Designing a minibinder for a DUF4168 domain-containing protein

A surface that mixes oily side chains with polar and charged ones poses a chemical problem: a binder must cover the oily parts without stranding polar groups away from water. The target here, a DUF4168 domain-containing protein from Flavobacteriaceae, presents such a mixture on its helices. The binder has 64 residues and three helices. All structures and binding outcomes below are computed, not measured.

Target sequence: MMLKTMKLKSMLLAAGMLTATLSFAQTAPIPQQQNQSQIDVSDAELNKFAKVFQGLQVANQDIQGKMMAVIEAEEMDVATFNKIHKAKLENTEVDAAPEDIKKHEKAVEKIEVMQVDFQKQMESLITDSGLSIERYQEIATAMQADQELQQRLQKILMG

Starting binder: QQEQQEFQEQLILFQLIRLLLGKKPPKEEIESLIDFLEEDNGDEDDKEEFLIYAWLDYILRKNR

Predicted starting complex, target first:
């Protein structure tokens, strides 16, 4: 438990740093931080949010394994996939053999379908709980900066 | 304390889900994440890097 936490935590912290730098301090024509800090979330809503959050964690873990299996089925290692995909994201030249570029393309086609399906699954999990997508997003955004809301959620999740 | 640490990790993972459901992130945020991944050159980190690259690419494409 203690060994792998640091690296995963570092990557998840980078995602959190992305969120923190999204403050849009340079584009704050209205008091944005107060809107994020001042939503009211009932106990009923927060219970729905907590259940959805747990379901999304399970679904995310499941799709990660399936995506990796697609790459392995193309007889390509993940490191080669990452090199090609990173070059695509950065719009740089790819240093890879033509056959690996074709394997990457085939894997991406399948992964893109899986990602669209996962998007629909996330939306269904949220709406089936009784929360709108918009309301879920409002609560999720407030959770980033509202320690009281975080503590309320933690209490529900711990039980 | 173990439960507190796991809760904080859950909140961080939750941020990825928020990005998948939300608006296009600025280019600077994407580049910062990629730079962070390059700094972390562990030999067994490929699965985590793959997840980040694949989902960032999806987020960018769905928000074009």
């Amino acid at each position: 438990m203690m060994l792998k936490t640091m690296k995963l935590k570092s990557m998840l912290l980078a995602a959190g740093m992305l969120t923190a730098t999204l403050s849009f301090a340079q584009t704050a024509p209205i008091p944005q931080q107060q809107n994020q800090s001042q939503i009211d979330v009932s106990d009923a809503e927060l219970n729905k949010f907590a259940k959805v959050f747990q379901g999304l964690q399970v679904a995310n873990q499941d799709i990660q394994g399936k995506m990796m299996a697609v790459i392995e089925a193309e007889e390509m290692d993940v490191a080669t996939f990452n090199k090609i995909h990173k070059a695509k994201l950065e719009n740089t030249e790819v240093d890879a053999a033509p056959e690996d570029i074709k394997k990457h393309e085939k894997a991406v086609e399948k992964i893109e379908v899986m990602q669209v399906d996962f998007q629909k699954q996330m939306e269904s999990l949220i709406t089936d709980s009784g929360l709108s997508i918009e309301r879920y997003q409002e609560i999720a955004t407030a959770m980033q900066a509202d320690q009281e809301l975080q503590q309320r959620l933690q209490k529900i999740l711990m039980g | 304390q173990q439960e507190q640490q796991e809760f904080q990790e859950q909140l961080i993972l939750f941020q990825l889900i928020r990005l998948l459901l939300g608006k296009k992130p600025p280019k600077e945020e994407i580049e910062s994440l990629i730079d962070f991944l390059e700094e972390d050159n562990g030999d067994e980190d490929d699965k985590e890097e793959f997840l980040i690259y694949a989902w960032l690419d999806y987020i960018l494409r769905k928000n074009r």

Each trial mutates the template, meaning the best design so far, and is compared with it.

1. E38K and D40N alter binder helix 2 and the following loop. E38 forms a salt bridge with target K86 but lies near the like-charged E90, while D40 has no steady contact. What is the expected effect on binding? Essentially none is expected, and the template stays. K38 rests against target E90, and N40 grazes M11. Losing an attraction and relieving a repulsion may cancel, though neither mutation is tested alone.

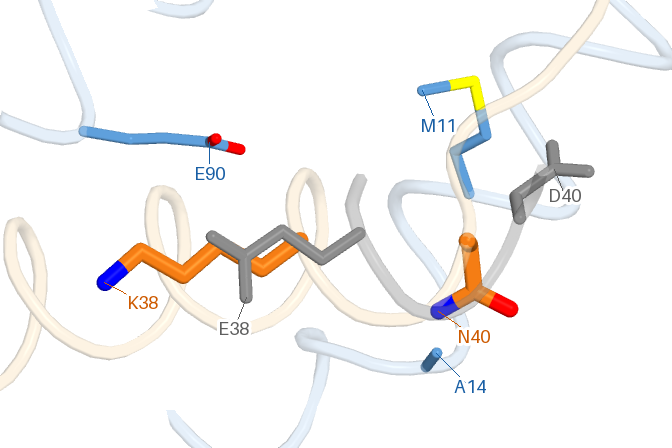
E38K and D40N near target M11, A14 and E90, with the old binder laid onto the new pose, old side chains gray, new ones orange and target residues blue. Only one of the repeated predictions is pictured each time, with dashes for its possible hydrogen bonds; some don't hold up in repeat predictions, and the text doesn't count them.

2. F36Q replaces a helix 2 ring that lies against target A14 with a polar amide. What is the predicted verdict? Indifferent: no real change, so F36 stays. Q36 meets target M11 instead, and binder I52 picks up target L8. The ring's contact with A14 appears replaceable.

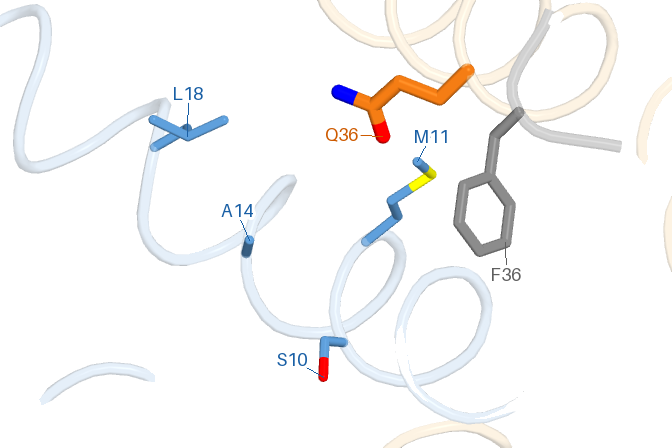
F36Q with target S10, M11, A14 and L18.

3. Y53R and D57S both change helix 3. Y53 lies against target N82, K86 and L89, while D57 hydrogen-bonds to H85, touches L89 and sits near the like-charged E112. Is weaker binding than the template's to be expected? Yes, far weaker binding is predicted, and both mutations are dropped. The variant cannot be placed reliably on the target. Lost packing or a lost hydrogen bond could be responsible, but this pair cannot separate them.

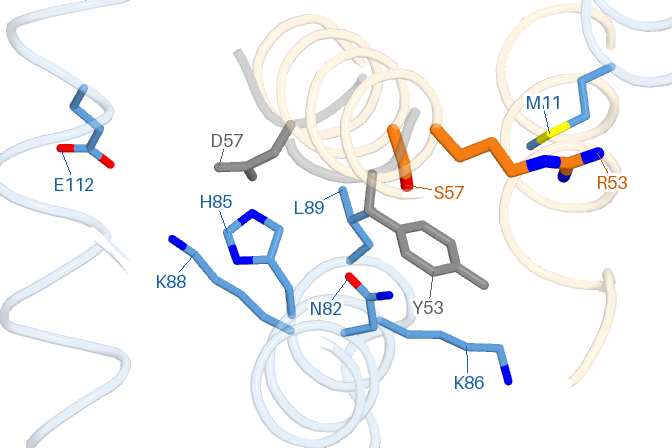
Y53R and D57S laid onto the earlier pose, with target N82, H85, K86, L89 and E112.

4. Q15K puts a positive charge on helix 1, where Q15 hydrogen-bonds to target T19 and Q144. How is binding expected to respond? It is expected to strengthen, and K15 joins the template. The lysine only brushes target Q144 and the pose shifts: binder Y53 gains target H85, while binder I12, F36 and E38 lose contacts. The local contacts do not explain the gain, which may come from the repositioning.

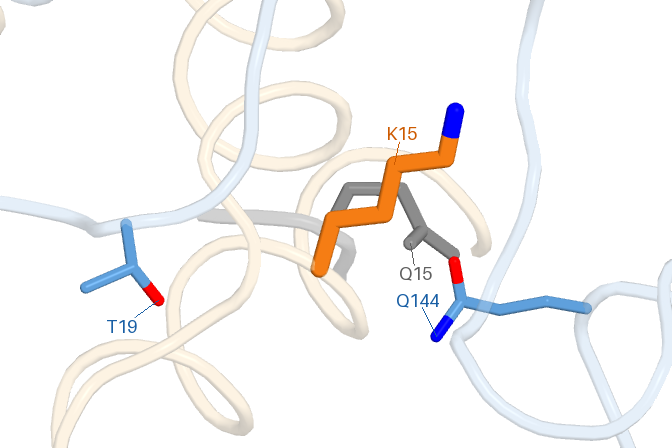
Q15K with target T19 and Q144.

5. L20W enlarges a helix 1 leucine that touches target M122 and shares a backbone hydrogen bond with Q119. What is the computed verdict? Unfavorable: weaker predicted binding, so L20 stays. No dependable pose emerges. Tryptophan's rigid double ring may be too bulky for a space that accommodates leucine.

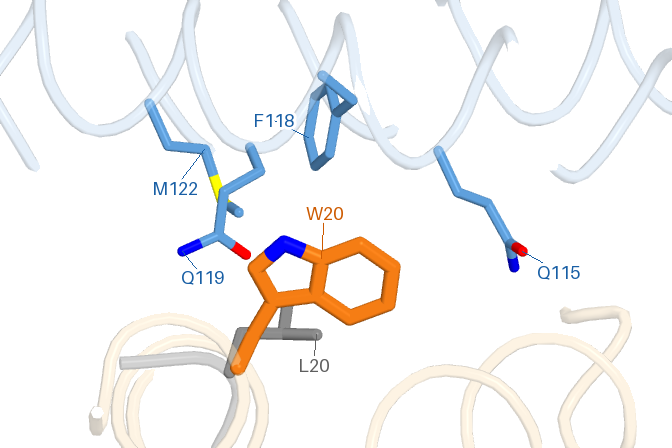
L20W with target Q115, F118, Q119 and M122.

6. A54N adds an amide on helix 3, where alanine has only a backbone hydrogen bond with target Q115. Is this variant expected to bind less well than the template? No, better binding is anticipated, and N54 is carried forward. It keeps the backbone bond and also bonds to Q115 through its side chain. As the pose shifts, some packing is lost, but binder R18 and W55 gain hydrogen bonds to target Q144 and N60, respectively. Amides both donate and accept hydrogen bonds, so better polar pairing plausibly explains the gain.

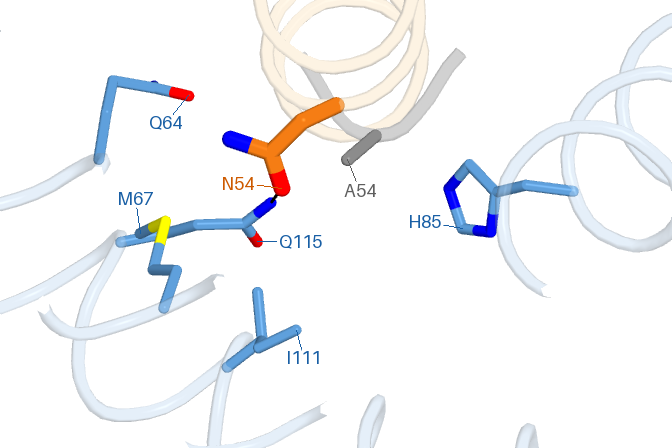
A54N with target Q64, M67, H85, I111 and Q115.

7. R61K exchanges one positive residue for another on helix 3, where R61 lies against target E112 and forms a salt bridge with it. What effect is expected? Binding is expected to diminish, and R61 stays. Lysine keeps the salt bridge but not the packing. Binder I17 also loses target M122, and binder W55 loses its bond to N60. Charge alone seems insufficient, perhaps because arginine's broad, flat tip supplies contact too.

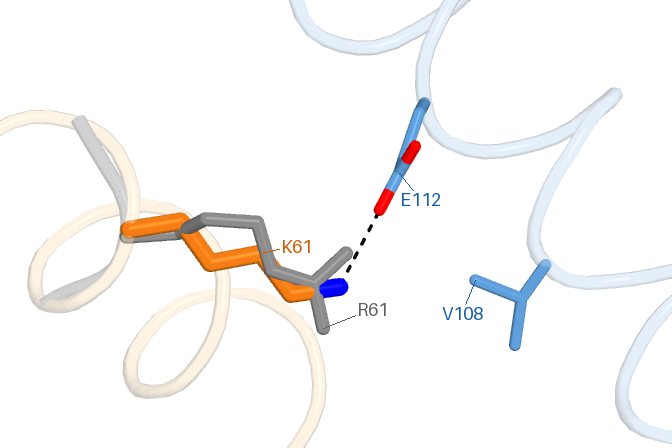
R61K with target V108 and E112.

8. R61F replaces that same partner of target E112 with an uncharged ring. What is the verdict on binding? Unfavorable: it is predicted to weaken, and the template is unchanged. The pose shifts, F61 finds no lasting partner, and binder W55 again loses its bond to target N60. A flat shape without charge appears to be a poor match for the glutamate.

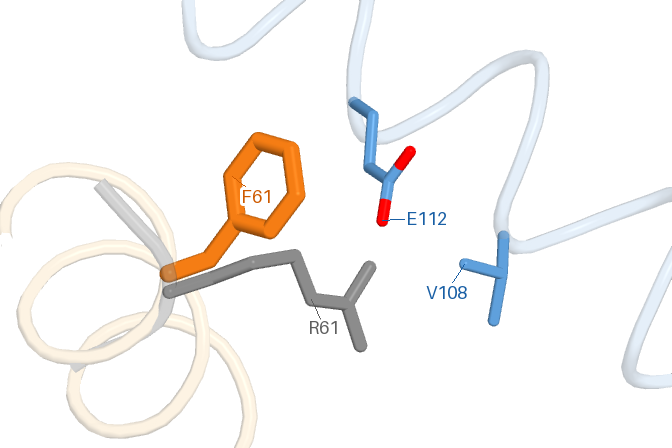
R61F with target V108 and E112.

9. D57M puts a longer, nonpolar side chain on helix 3, where D57 touches and hydrogen-bonds to target H85. Would one anticipate a loss of binding? Yes, a large loss is anticipated, so D57 remains. The variant has no reliable placement. Methionine cannot reproduce the carboxylate's bond to histidine, which suggests a preference for a short acidic residue and fits the earlier pair containing D57S.

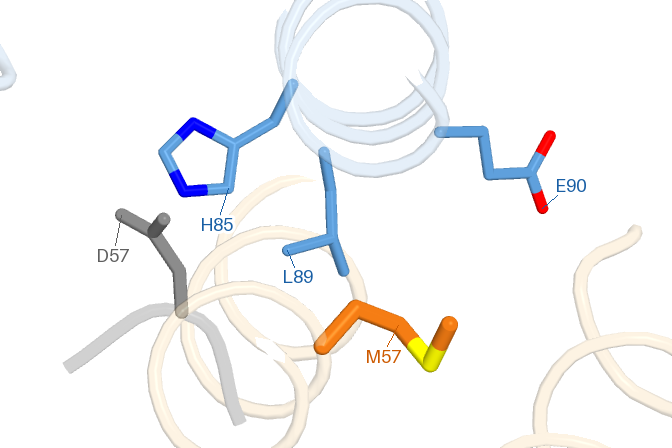
D57M laid onto the earlier pose, with target H85, L89 and E90.

10. F36Y adds a hydroxyl to the helix 2 ring, which has no steady target contact in the current template. What should this do to binding? It is expected to enhance binding, and Y36 enters the template. Tyrosine lightly touches target L8, K9, S10 and L12, and binder L21 gains target I133. Since glutamine makes no difference on an earlier template, a ring and a polar tip together may be what helps, though such faint contacts are a thin explanation.

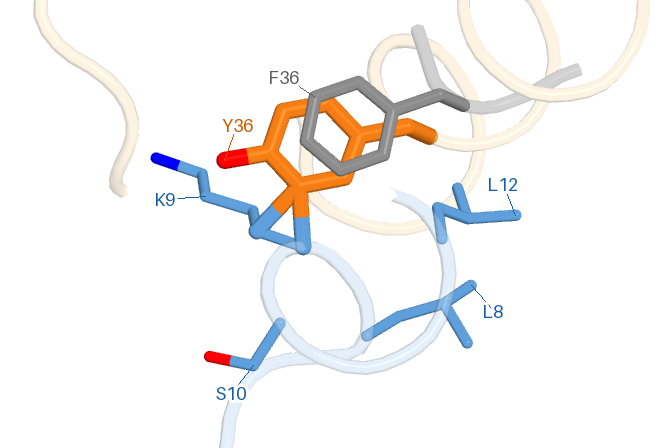
F36Y with target L8, K9, S10 and L12.

11. E29Y replaces a helix 2 glutamate that touches target L18 and L22 in the starting design but now has no steady partner. What is the computed verdict? Strongly unfavorable: much weaker binding is predicted, so E29 stays. No trustworthy pose results, and the contacts do not explain the loss. Glutamate may support the binder's own helix or suit a water-exposed position.

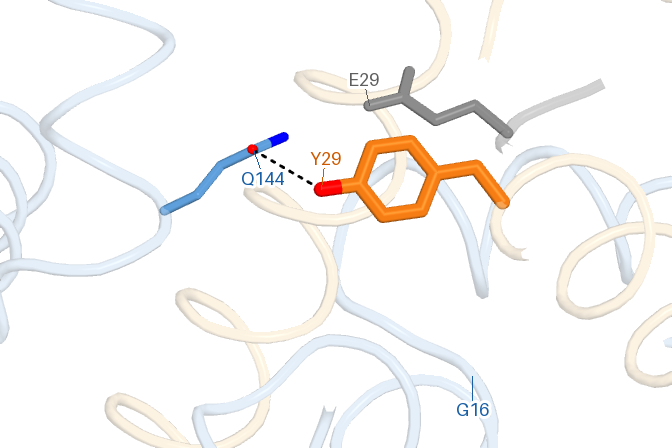
E29Y with target G16 and Q144.

12. Y53N trades the helix 3 ring lying against target K86 and L89 for a small amide. Is weaker binding to be expected? Yes, far weaker binding is predicted, and Y53 is retained. In a shifted pose, N53 reaches only L89, while binder I17 loses target Y136 and binder Y58 loses Q119. A broad ring probably spans the leucine and the lysine's hydrocarbon stem as a small amide cannot. The earlier pair containing Y53R also lacks that ring.

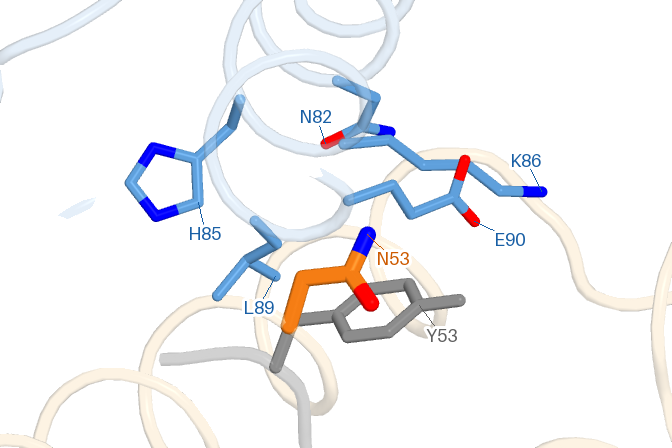
Y53N with target N82, H85, K86, L89 and E90.

13. I17N makes a helix 1 position polar, where isoleucine nestles among target F53, L56, M122 and Y136. What is the expected effect? Binding is expected to fall sharply, so I17 stays. N17 hydrogen-bonds to target N60 and touches F118 and M122, but the pose moves and binder R18 loses its bonds to target Q137 and Q144. A new hydrogen bond apparently cannot repay the cost of placing an amide in an oily pocket.

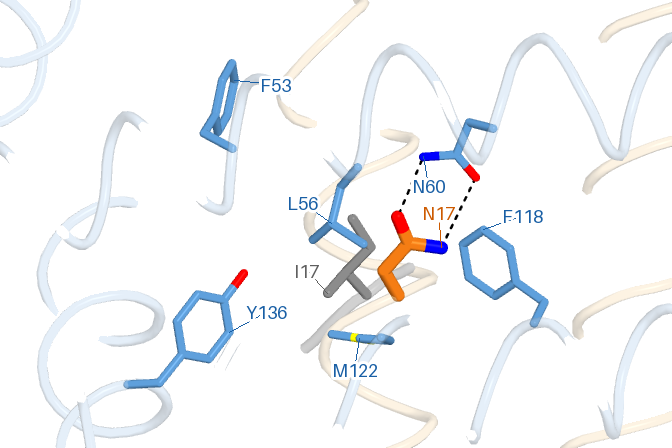
I17N with target F53, L56, N60, F118, M122 and Y136.

14. L11P and L51N change two leucines. L11 on helix 1 currently has no steady contact, while L51 on helix 3 rests against target Q64. What is the verdict on the pair? Strongly unfavorable: much weaker predicted binding, and neither is kept. The variant's position on the target is uncertain. Proline lacks the backbone hydrogen that a helix uses and may disrupt helix 1, but lost packing at position 51 could also contribute.

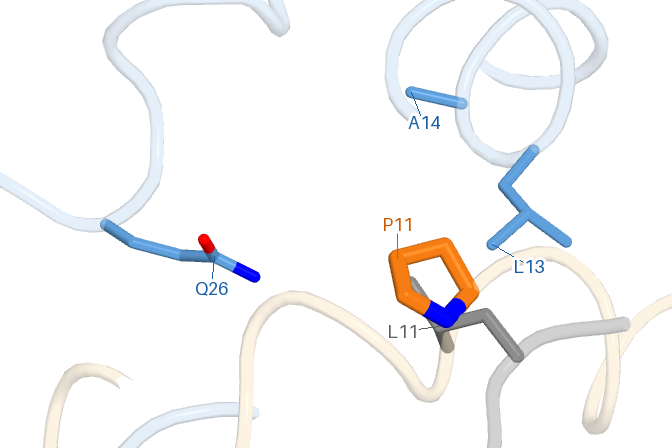
L11P laid onto the earlier pose, with target L13, A14 and Q26.

15. R61N shortens and neutralizes the helix 3 arginine, which now hydrogen-bonds to target Q115 as well as pairing with E112. Would one anticipate poorer binding than the template's? Yes, weaker binding is expected, and R61 stays. N61 merely grazes target K88, and gains elsewhere, including a salt bridge from binder D57 to K88, seem not to compensate. With the lysine and phenylalanine results, this suggests that arginine's reach, charge and broad tip work together.

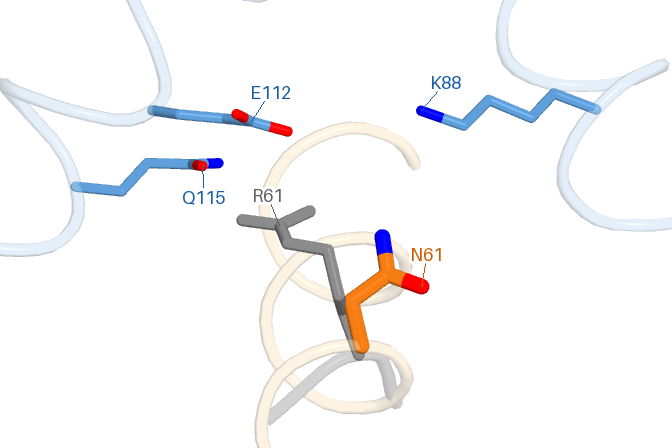
R61N with target K88, E112 and Q115.

16. Y58K puts a flexible, charged chain on helix 3, where tyrosine lies against target Q115 and Q119. How is binding expected to change? It is expected to diminish greatly, so Y58 remains. There is no reliable pose to inspect, but lysine probably cannot replace the flat surface that the ring offers these glutamines.

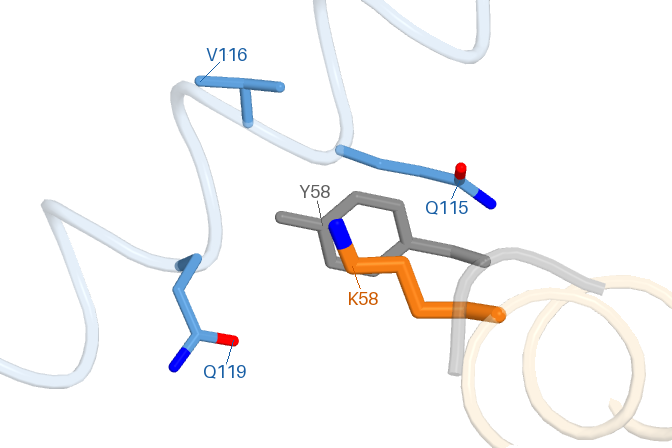
Y58K with target Q115, V116 and Q119.

17. F7W and L11M alter neighboring turns of helix 1, where neither old residue now holds a steady target contact. What is the computed verdict? Favorable: stronger predicted binding, and both join the template. W7 lies against target Q154 and M158, while binder M11 has no lasting partner. Binder E6 gains target M158, binder L13 gains F53, and binder Q10 hydrogen-bonds to Q57. The larger ring's reach may help, but neither mutation is tested alone, so the credit belongs to the pair.

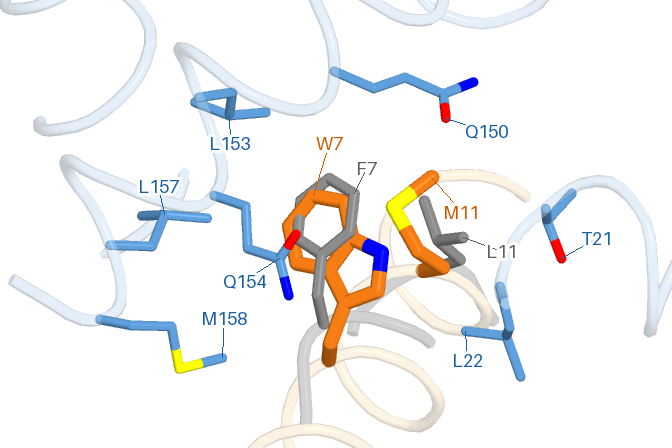
F7W and L11M with target Q150, L153, Q154, L157 and M158.

The best design overall carries F7W, L11M, Q15K, F36Y and A54N. It is predicted to bind far better than the starting binder, and its interface is modelled with confidence.

Final binder: QQEQQEWQEQMILFKLIRLLLGKKPPKEEIESLIDYLEEDNGDEDDKEEFLIYNWLDYILRKNR

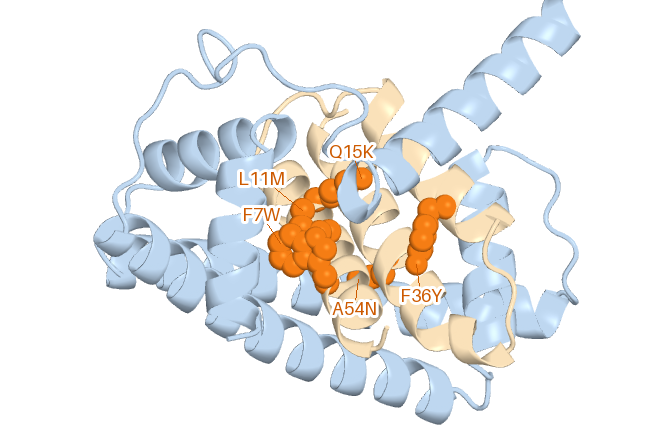
The whole final complex, with the target pale blue, the binder pale orange and side chains that differ from the start as orange spheres.

The predictions favor an interface carried by binder helices 1 and 3. On helix 1, they favor a branched, nonpolar residue at 17 for the pocket of target F53, L56, M122 and Y136, and leucine over tryptophan at 20. Binder L13, F14 and L21 extend this oily face and R18 adds hydrogen bonds, though none is tested by mutation. Lysine at 15 is preferred, as is W7 together with M11.

On helix 3, the predictions favor aromatic rings at 53, against target H85, K86 and L89, and at 58, against Q115, V116 and Q119. Around these they favor matched polar groups: an amide at 54 for target Q115, aspartate at 57 beside H85, and arginine at 61 for E112. Binder F50 and W55 add further packing but are untested. On helix 2, tyrosine is preferred at 36.

The predictions argue against a polar residue in the oily pocket, removing the rings at 53 or 58, a nonpolar residue at 57, and treating lysine as equal to arginine at 61. They also suggest care where a residue has no steady target contact: avoid tyrosine in place of binder E29 and, probably, proline within helix 1.